# Fitting a nanobody to a charged surface on a MobA/MobL protein

How does a binder grip a surface where lysines and arginines lie among acids, aromatic rings and exposed backbone? It must cover the nonpolar patches while repaying polar groups for the water they lose. Our target, a MobA/MobL family protein from Xanthomonas (possibly one domain of it), poses this problem to a 113-residue nanobody.

Target sequence: MAIHHTRIKTYSRAKGHSAIAAAAYRGGYLLTDPRSGARHDYRGRAGIIQSRCMAPLGSPAWANDPQALWAAAEAAERRCNSTVCRDFAIALPHELDDPKRWDLTLDIAHRLIERFGFALQASHHRPTKDDPRYFYAHLLATTRRMQASGFSMGASMARRKSNGSVP

Starting nanobody: QVQLVESGGGLVQPGRSLRLSCAASGYTIKNTLSAWYRQAPGKQRELVASIDEYGRTFYADSVKGRFTISRDNGKNTVYLQMNSLKPEDTAVYYCNVEFLRYWGQGTQVTVSS

Here is the predicted structure of the unmutated complex.
Amino acid sequence: MAIHHTRIKTYSRAKGHSAIAAAAYRGGYLLTDPRSGARHDYRGRAGIIQSRCMAPLGSPAWANDPQALWAAAEAAERRCNSTVCRDFAIALPHELDDPKRWDLTLDIAHRLIERFGFALQASHHRPTKDDPRYFYAHLLATTRRMQASGFSMGASMARRKSNGSVP
Amino acid sequence: QVQLVESGGGLVQPGRSLRLSCAASGYTIKNTLSAWYRQAPGKQRELVASIDEYGRTFYADSVKGRFTISRDNGKNTVYLQMNSLKPEDTAVYYCNVEFLRYWGQGTQVTVSS
Repeated sequence: MAIHHTRIKTYSRAKGHSAIAAAAYRGGYLLTDPRSGARHDYRGRAGIIQSRCMAPLGSPAWANDPQALWAAAEAAERRCNSTVCRDFAIALPHELDDPKRWDLTLDIAHRLIERFGFALQASHHRPTKDDPRYFYAHLLATTRRMQASGFSMGASMARRKSNGSVP
Repeated sequence: QVQLVESGGGLVQPGRSLRLSCAASGYTIKNTLSAWYRQAPGKQRELVASIDEYGRTFYADSVKGRFTISRDNGKNTVYLQMNSLKPEDTAVYYCNVEFLRYWGQGTQVTVSS
């Protein structure tokens, strides 16, 4: 019997989490906290095959840049008790190769974006030592919907198309 | 109330070793990511090492091969073993759990002749 599951973890200001730190860890990025200047440099982290930010059609171009996306997502959640993002961890078939698992990851991400209108960061992770059969998609999704003007406080109110949304 | 208390800092000569400890109370660290950050004077706080709930470790390039992060779940404590210390390792070292949720007060490490 194949075990298929989705695990959801939330990152909230009320609990003191940093979504920027979590995004750097999941994606293998260098991300800097714009308030404190703290550097979260996870570049070269083993087991991360591929990562990419995605947003609805018509979103601002900055939504595809992880630093800009997560800085904006944190800034948009001004109340101290808000959830900034959710991480959907989805088991991927071991039988697919890396490109096909990535295609599946992007397809799932696209369907979630179409349904809910948020932006997200998709990452493709290799199995851990303790569970060598399961690859994972980590889909770190913003709480807020993404619009042409951004979440709520974009630097420009001009409407722009995003070229990052592909089924 | 959650507290993280760092200890083990001090003044040492280059090439020597120190072991930092971060003891947690009011919070169980075994099911989350723990990390060490450091901040040198005039610089931004930066990630040094992390250990996740599965025991997977990560190290900044500047400390790979010299530093080892570990966790003792029975003592609810995270450690940073720092070998072959260099003057550029001089900083205040902070432990942190659950993606910046809880921070310790910091412990000073000074590497000088």

Every statement about binding here is a prediction drawn from a modeled interface, and neither structures nor outcomes are measured. Numbering runs sequentially along each chain, without an antibody numbering scheme. Mutations are always in the binder, and each mutant is built on and compared with the running best.

At the start, the binder's framework pairs backbone to backbone with target R39. CDR1 meets target Y25, CDR2 reaches toward target R45 and T128, and CDR3 lies along target K15 to A22.

## CDR2 and its neighboring loops

The first mutant is D52E/R101Y. In CDR2, D52 hydrogen-bonds to target Y25; in CDR3, R101 lies against target K15, G16 and H17, bonding to the K15 backbone. Under D52E/R101Y, the interface is predicted to become far weaker. No reliable pose emerges, so we cannot tell whether the longer acid or the lost arginine matters more.

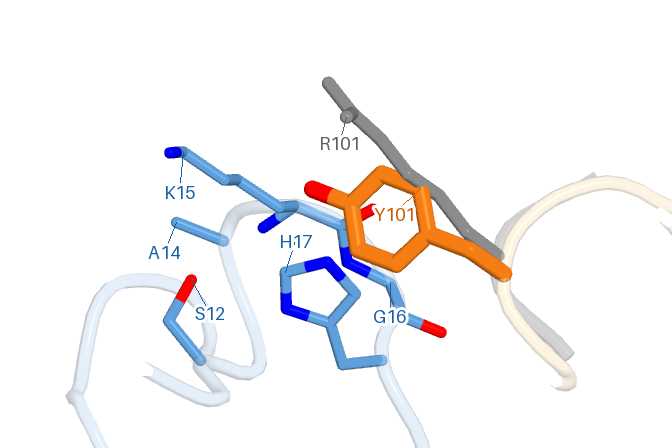
R101Y overlaid on the earlier pose near target K15, G16 and H17, with the old side chain gray, the new one orange and target residues blue. The close-ups each come from a single predicted structure, whose polar contacts are dashed; the description keeps to bonds found in a majority of the models.

E53L/F58L puts two leucines in CDR2, where E53 grazes target K9 and F58 rests on target D41, Y42 and R45. Our model suggests that the pair greatly hinders recognition. The binder has no dependable placement; leucine may suit these polar surroundings poorly.

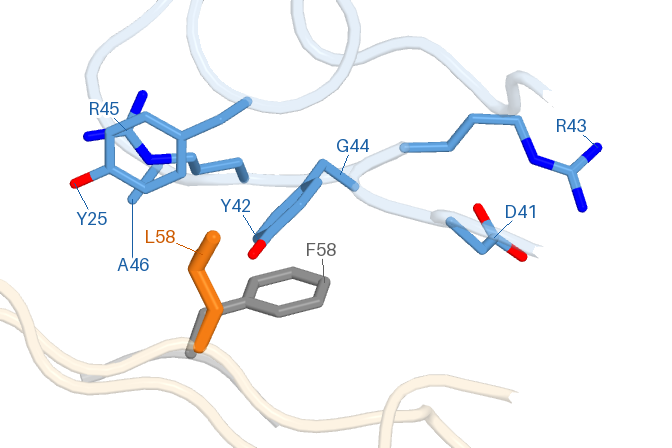
F58L overlaid on the earlier pose near target D41, Y42 and R45.

S34M/F58N replaces the same phenylalanine, along with a CDR1 serine that has no steady target contact. For this variant, predicted binding improves, and it becomes the running best. N58 lies against target R45 and hydrogen-bonds to its backbone, while M34 makes no lasting contact. Elsewhere, binder E98 loses target H17 and binder L100 moves onto it. An amide satisfying exposed backbone is a plausible benefit, but neither mutation is tested alone.

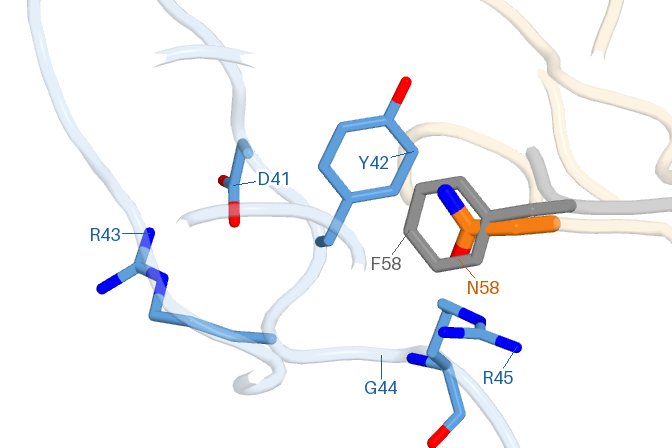
F58N beside target D41, Y42 and R45.

E53R/Y54E changes CDR2 again. E53 now has no steady partner, while Y54 hydrogen-bonds to target R7 and rests on target D130. The way I see it, the pair is a predicted loss for binding. R53 only brushes target D130. E54 forms hydrogen bonds along target T128 to D130 but brings its negative charge close to D130, which may outweigh them.

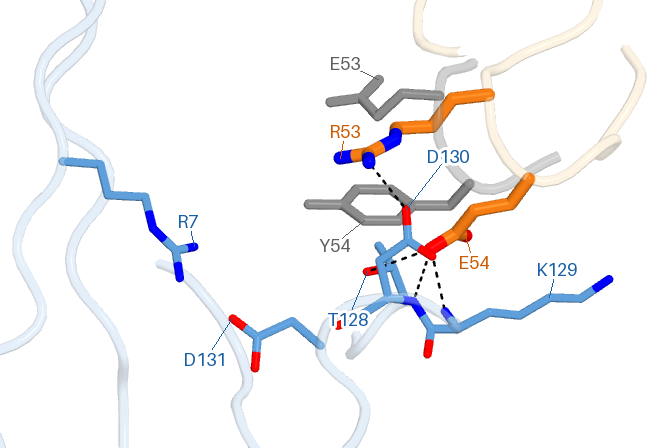
Y54E and E53R near target R7, T128, K129 and D130.

## The flanks of the site

In R56D/L100F, the outgoing CDR2 arginine touches target T128 and sits near the like charge of target R45, while the CDR3 leucine covers target G16 and H17. There is reason to expect stronger binding, and both mutations enter the running best. D56 lightly touches target T128 and K129, and F100 rests on target H17. Relief of charge repulsion may help, even though binder R101 loses a salt bridge to target E74 in this model.

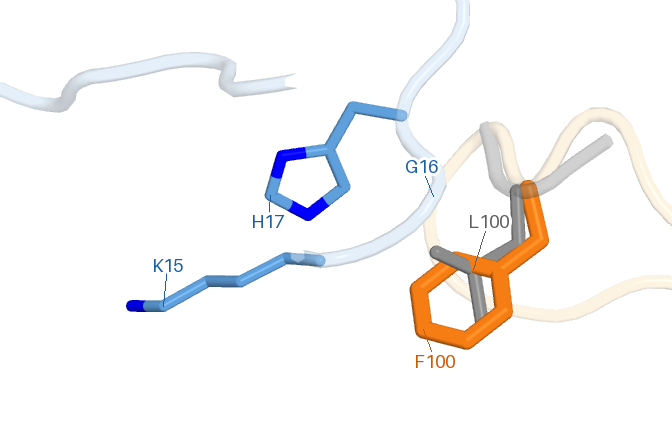
L100F beside target K15, G16 and H17.

N58S/R101G shortens two side chains. N58 bonds to the backbone of target R45, and R101 lies on target G16, pairing backbone with it. The complex is predicted to bind far less tightly than the running best. S58 makes no steady contact and G101 scarcely reaches target H17, so lost contacts on both flanks probably contribute.

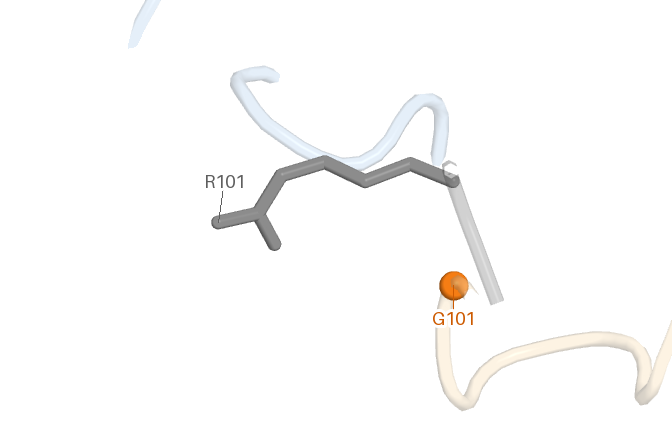
R101G, with the old binder overlaid on the new pose and no target residue near enough to draw.

Y54R/Y102F alters a CDR2 tyrosine resting on target T128 and D130 and a CDR3 tyrosine resting on target G16. Under these mutations, the interface is expected to become neither stronger nor weaker, and the running best stays. R54 keeps T128 but approaches the positive target R7, and F102 loses steady contact. Binder R101 gains salt bridges to target D33 and E74, perhaps compensating.

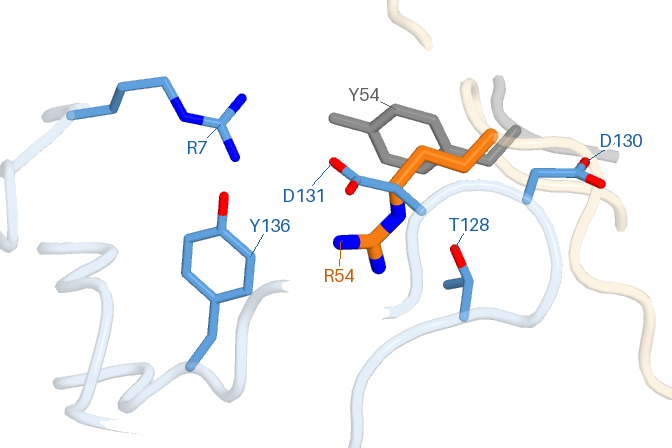
Y54R near target R7, T128 and D130.

N31D changes a CDR1 residue with no steady target contact. Our model suggests that it enhances recognition, and D31 joins the running best. The aspartate only skims target K9. Attraction to that lysine is plausible, but the contacts explain little.

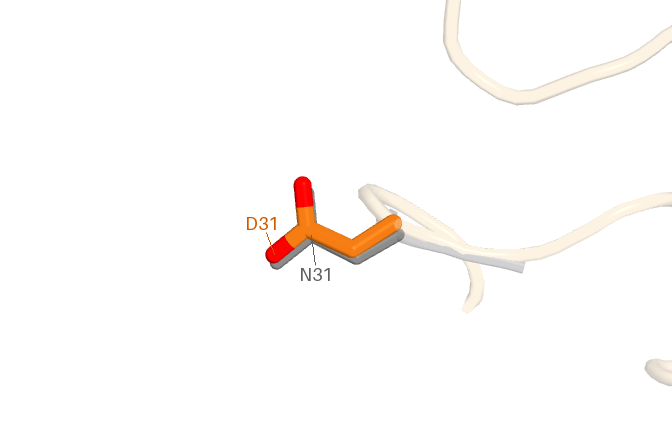
N31D, with no target residue near enough to draw.

## CDR3 and the target's helical face

Next comes D56Y/R101S. In the running best, D56 lies against target K129 and bonds to its backbone. R101 sits near target R13, bonds to the backbone of target G16 and H17, and forms a salt bridge with target E74. For this variant, predicted binding deteriorates sharply. Y56 keeps the K129 bond and S101 still bonds to G16, but the salt bridge is gone. Backbone bonds apparently cannot make up for removing these two charges.

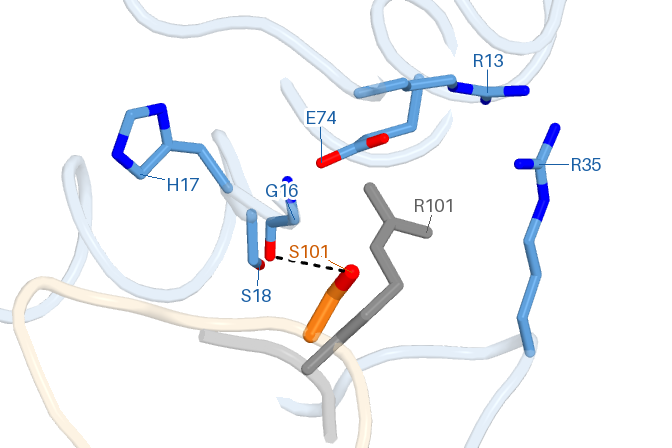
R101S near target R13, G16, H17, S18 and E74.

F100S removes the ring that rests on target H17. As I read the prediction, this is a non-event for binding, and F100 is kept. S100 hardly touches target G16, so the ring seems dispensable. That hints, without proof, that R56D supplies the earlier gain from R56D/L100F.

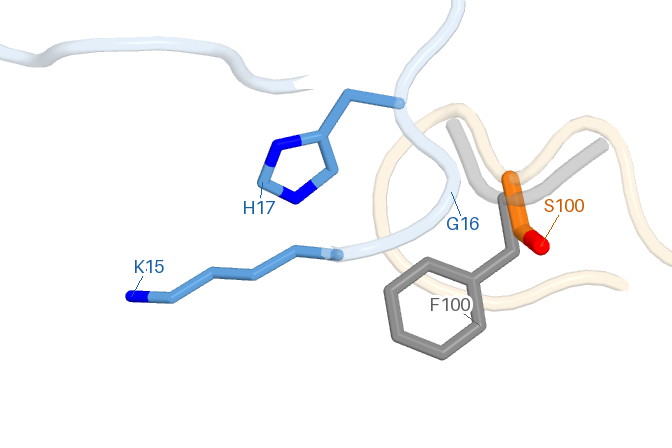
F100S beside target K15, G16 and H17.

E98R reverses the charge of a CDR3 residue that now forms a salt bridge with target K9. There is reason to expect much weaker binding. The model finds no convincing pose, consistent with turning an attraction to lysine into a repulsion.

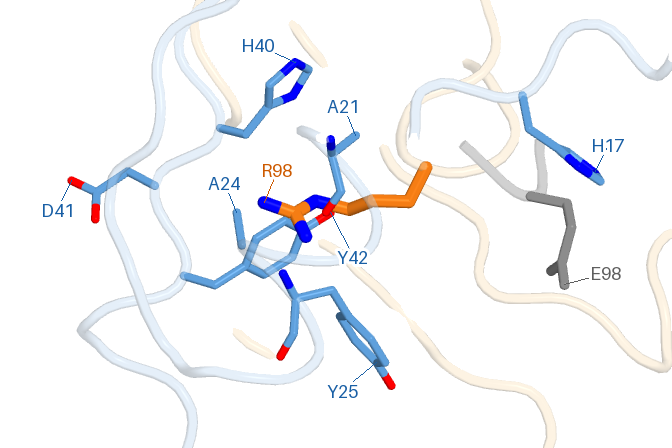
E98R overlaid on the earlier pose near target H17, Y25 and H40.

## Around target Y25

L33Y/E98D enlarges the CDR1 leucine that sits against target Y25 and shortens the acid paired with target K9. The complex is predicted to bind much less tightly than the running best. Its pose is uncertain. Tyrosine may crowd Y25, or aspartate may fall short of K9.

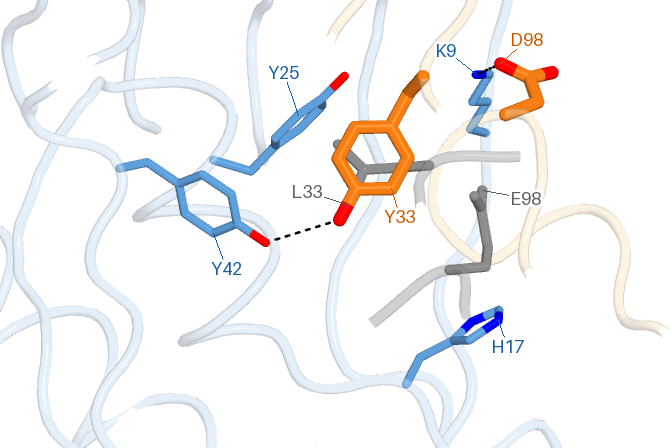
L33Y and E98D near target K9, H17, Y25 and Y42.

L33F/Y54M replaces that leucine again, together with the tyrosine on target T128 and D130. Under this pair, the modeled interface becomes far weaker. F33 touches both target Y25 and Y42, but M54 only brushes its neighbors. Binder D56 loses its packing against target K129, and binder N58 its bond to target R45. An added aromatic contact seems poor payment for a loosened CDR2.

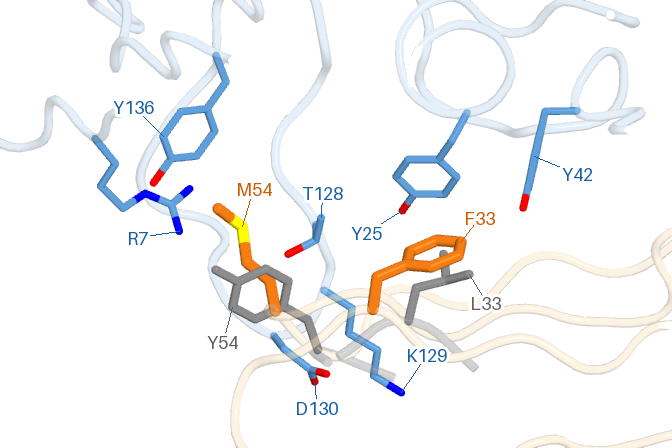
Y54M and L33F near target Y25, Y42, T128 and D130.

D56Y/F99R changes the aspartate at target K129 and a CDR3 phenylalanine that nestles among target Y11, A21, A22 and Y25, pairing backbone with target S18. Our model suggests that this severely hinders recognition. No trustworthy pose results. Burying a charge in that nonpolar pocket is probably costly, though D56Y may share the blame.

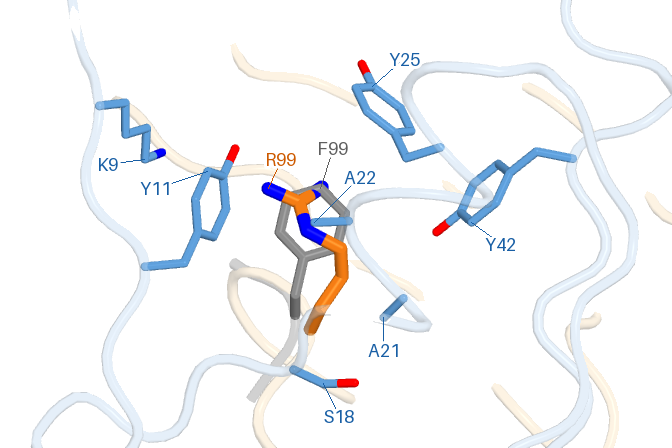
F99R overlaid near target Y11, S18, A21, A22 and Y25.

## Backbone bonds and side-chain fit

R101P replaces the arginine that bonds to target G16, H17 and E74. For this variant, predicted binding deteriorates greatly. The model cannot place it with confidence. Proline lacks both the charge and a backbone NH, and it restricts the loop, so several causes are possible.

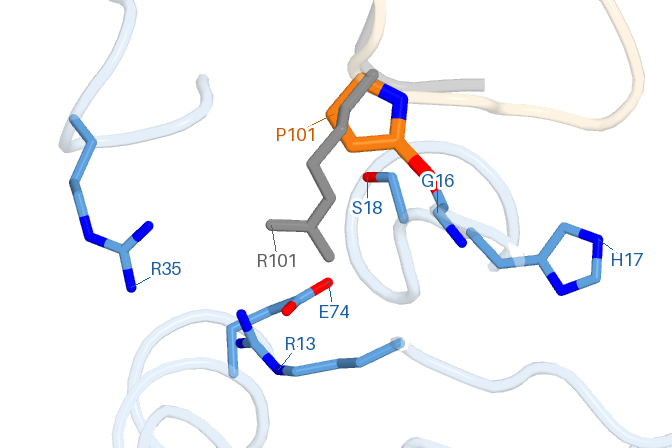
R101P near target R13, G16, H17 and E74.

L33W changes only the leucine against target Y25. To my eye, the prediction is a large loss for binding. W33 still touches Y25, and CDR2 gains salt bridges to target R26 and R45. However, binder L47 loses its backbone bond to target R39, and binder Y54 and D56 slip from target D130 and K129. The bulky ring probably shifts the binder, a reading that also fits both earlier aromatic replacements here.

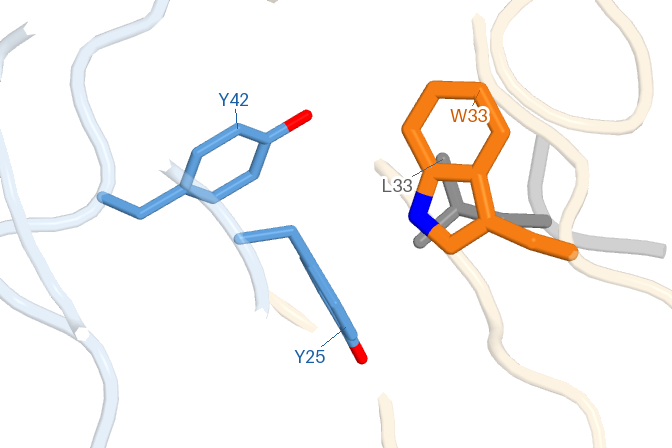
L33W beside target Y25 and Y42.

N58D swaps the amide bonded to the backbone of target R45 for an acid of similar size. There is reason to expect that this makes binding far weaker. D58 gains a salt bridge with R45 but loses the backbone bond, and binder D56 moves from target K129 to T128. Asparagine can donate a side-chain hydrogen bond and charged aspartate cannot, which may matter more than an exposed ion pair.

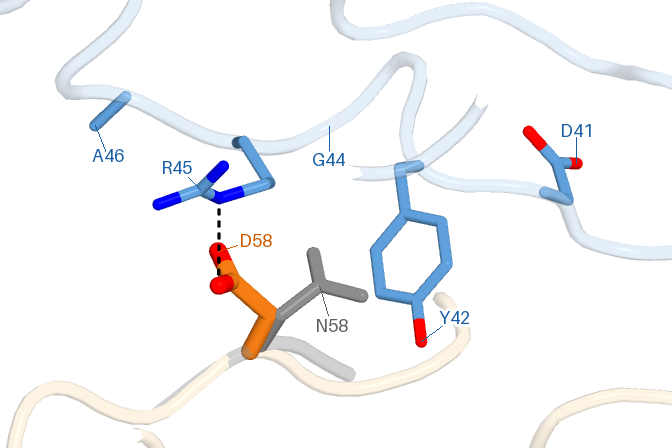
N58D near target Y42, G44 and R45.

N58M/R101Q replaces that same amide and the arginine paired with target E74. The complex is predicted to bind less tightly than the running best. M58 spreads over target Y42, G44 and R45 without the hydrogen bond. Q101 keeps the backbone pairing with target G16 and touches target H17 and S18, but has no salt bridge. The added packing may only partly replace the polar contacts.

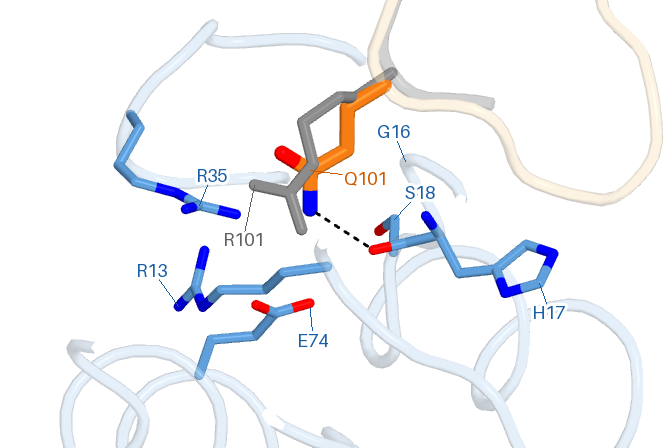
R101Q near target G16, H17, S18 and E74.

## What this target wants

The overall best design carries N31D/S34M/R56D/F58N/L100F. It has a confidently modeled interface and is predicted to bind far better than the start.

Final nanobody: QVQLVESGGGLVQPGRSLRLSCAASGYTIKDTLMAWYRQAPGKQRELVASIDEYGDTNYADSVKGRFTISRDNGKNTVYLQMNSLKPEDTAVYYCNVEFFRYWGQGTQVTVSS

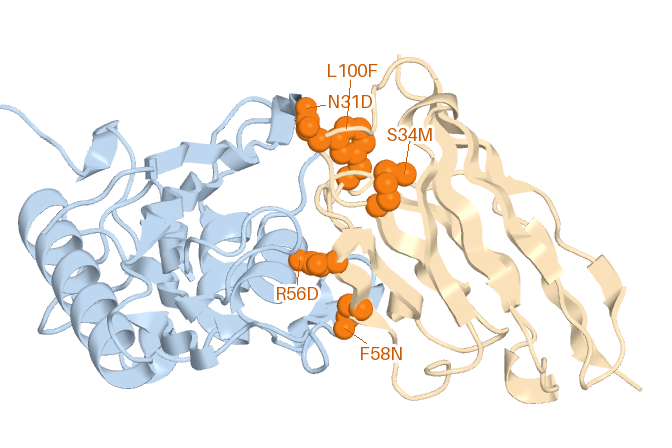
The whole final complex, with the target pale blue, the binder pale orange and side chains that differ from the start as orange spheres.

The predictions favor a nonpolar center, with a modestly sized L33 against target Y25 and the F99 ring among target Y11, A21, A22 and Y25. Binder D52 bonds to Y25, binder Y37 to target H40, and the backbone of binder R45 and L47 to target R39, although none of these is tested alone.

Around that center, they favor acids at binder 31 and 98 near target K9, a neutral amide at 58 for the backbone of target R45, and arginine at 101 within reach of target G16 and E74. Aspartate at 56 and tyrosine at 54 appear to suit the target's T128 to D130 loop, on evidence from paired mutations. Binder position 100 tolerates a small side chain.

The predictions argue against aromatic bulk at binder 33, arginine at 98 or 99, aspartate at 58 and proline at 101. On this surface, a new salt bridge is unlikely to pay if it costs an existing backbone hydrogen bond.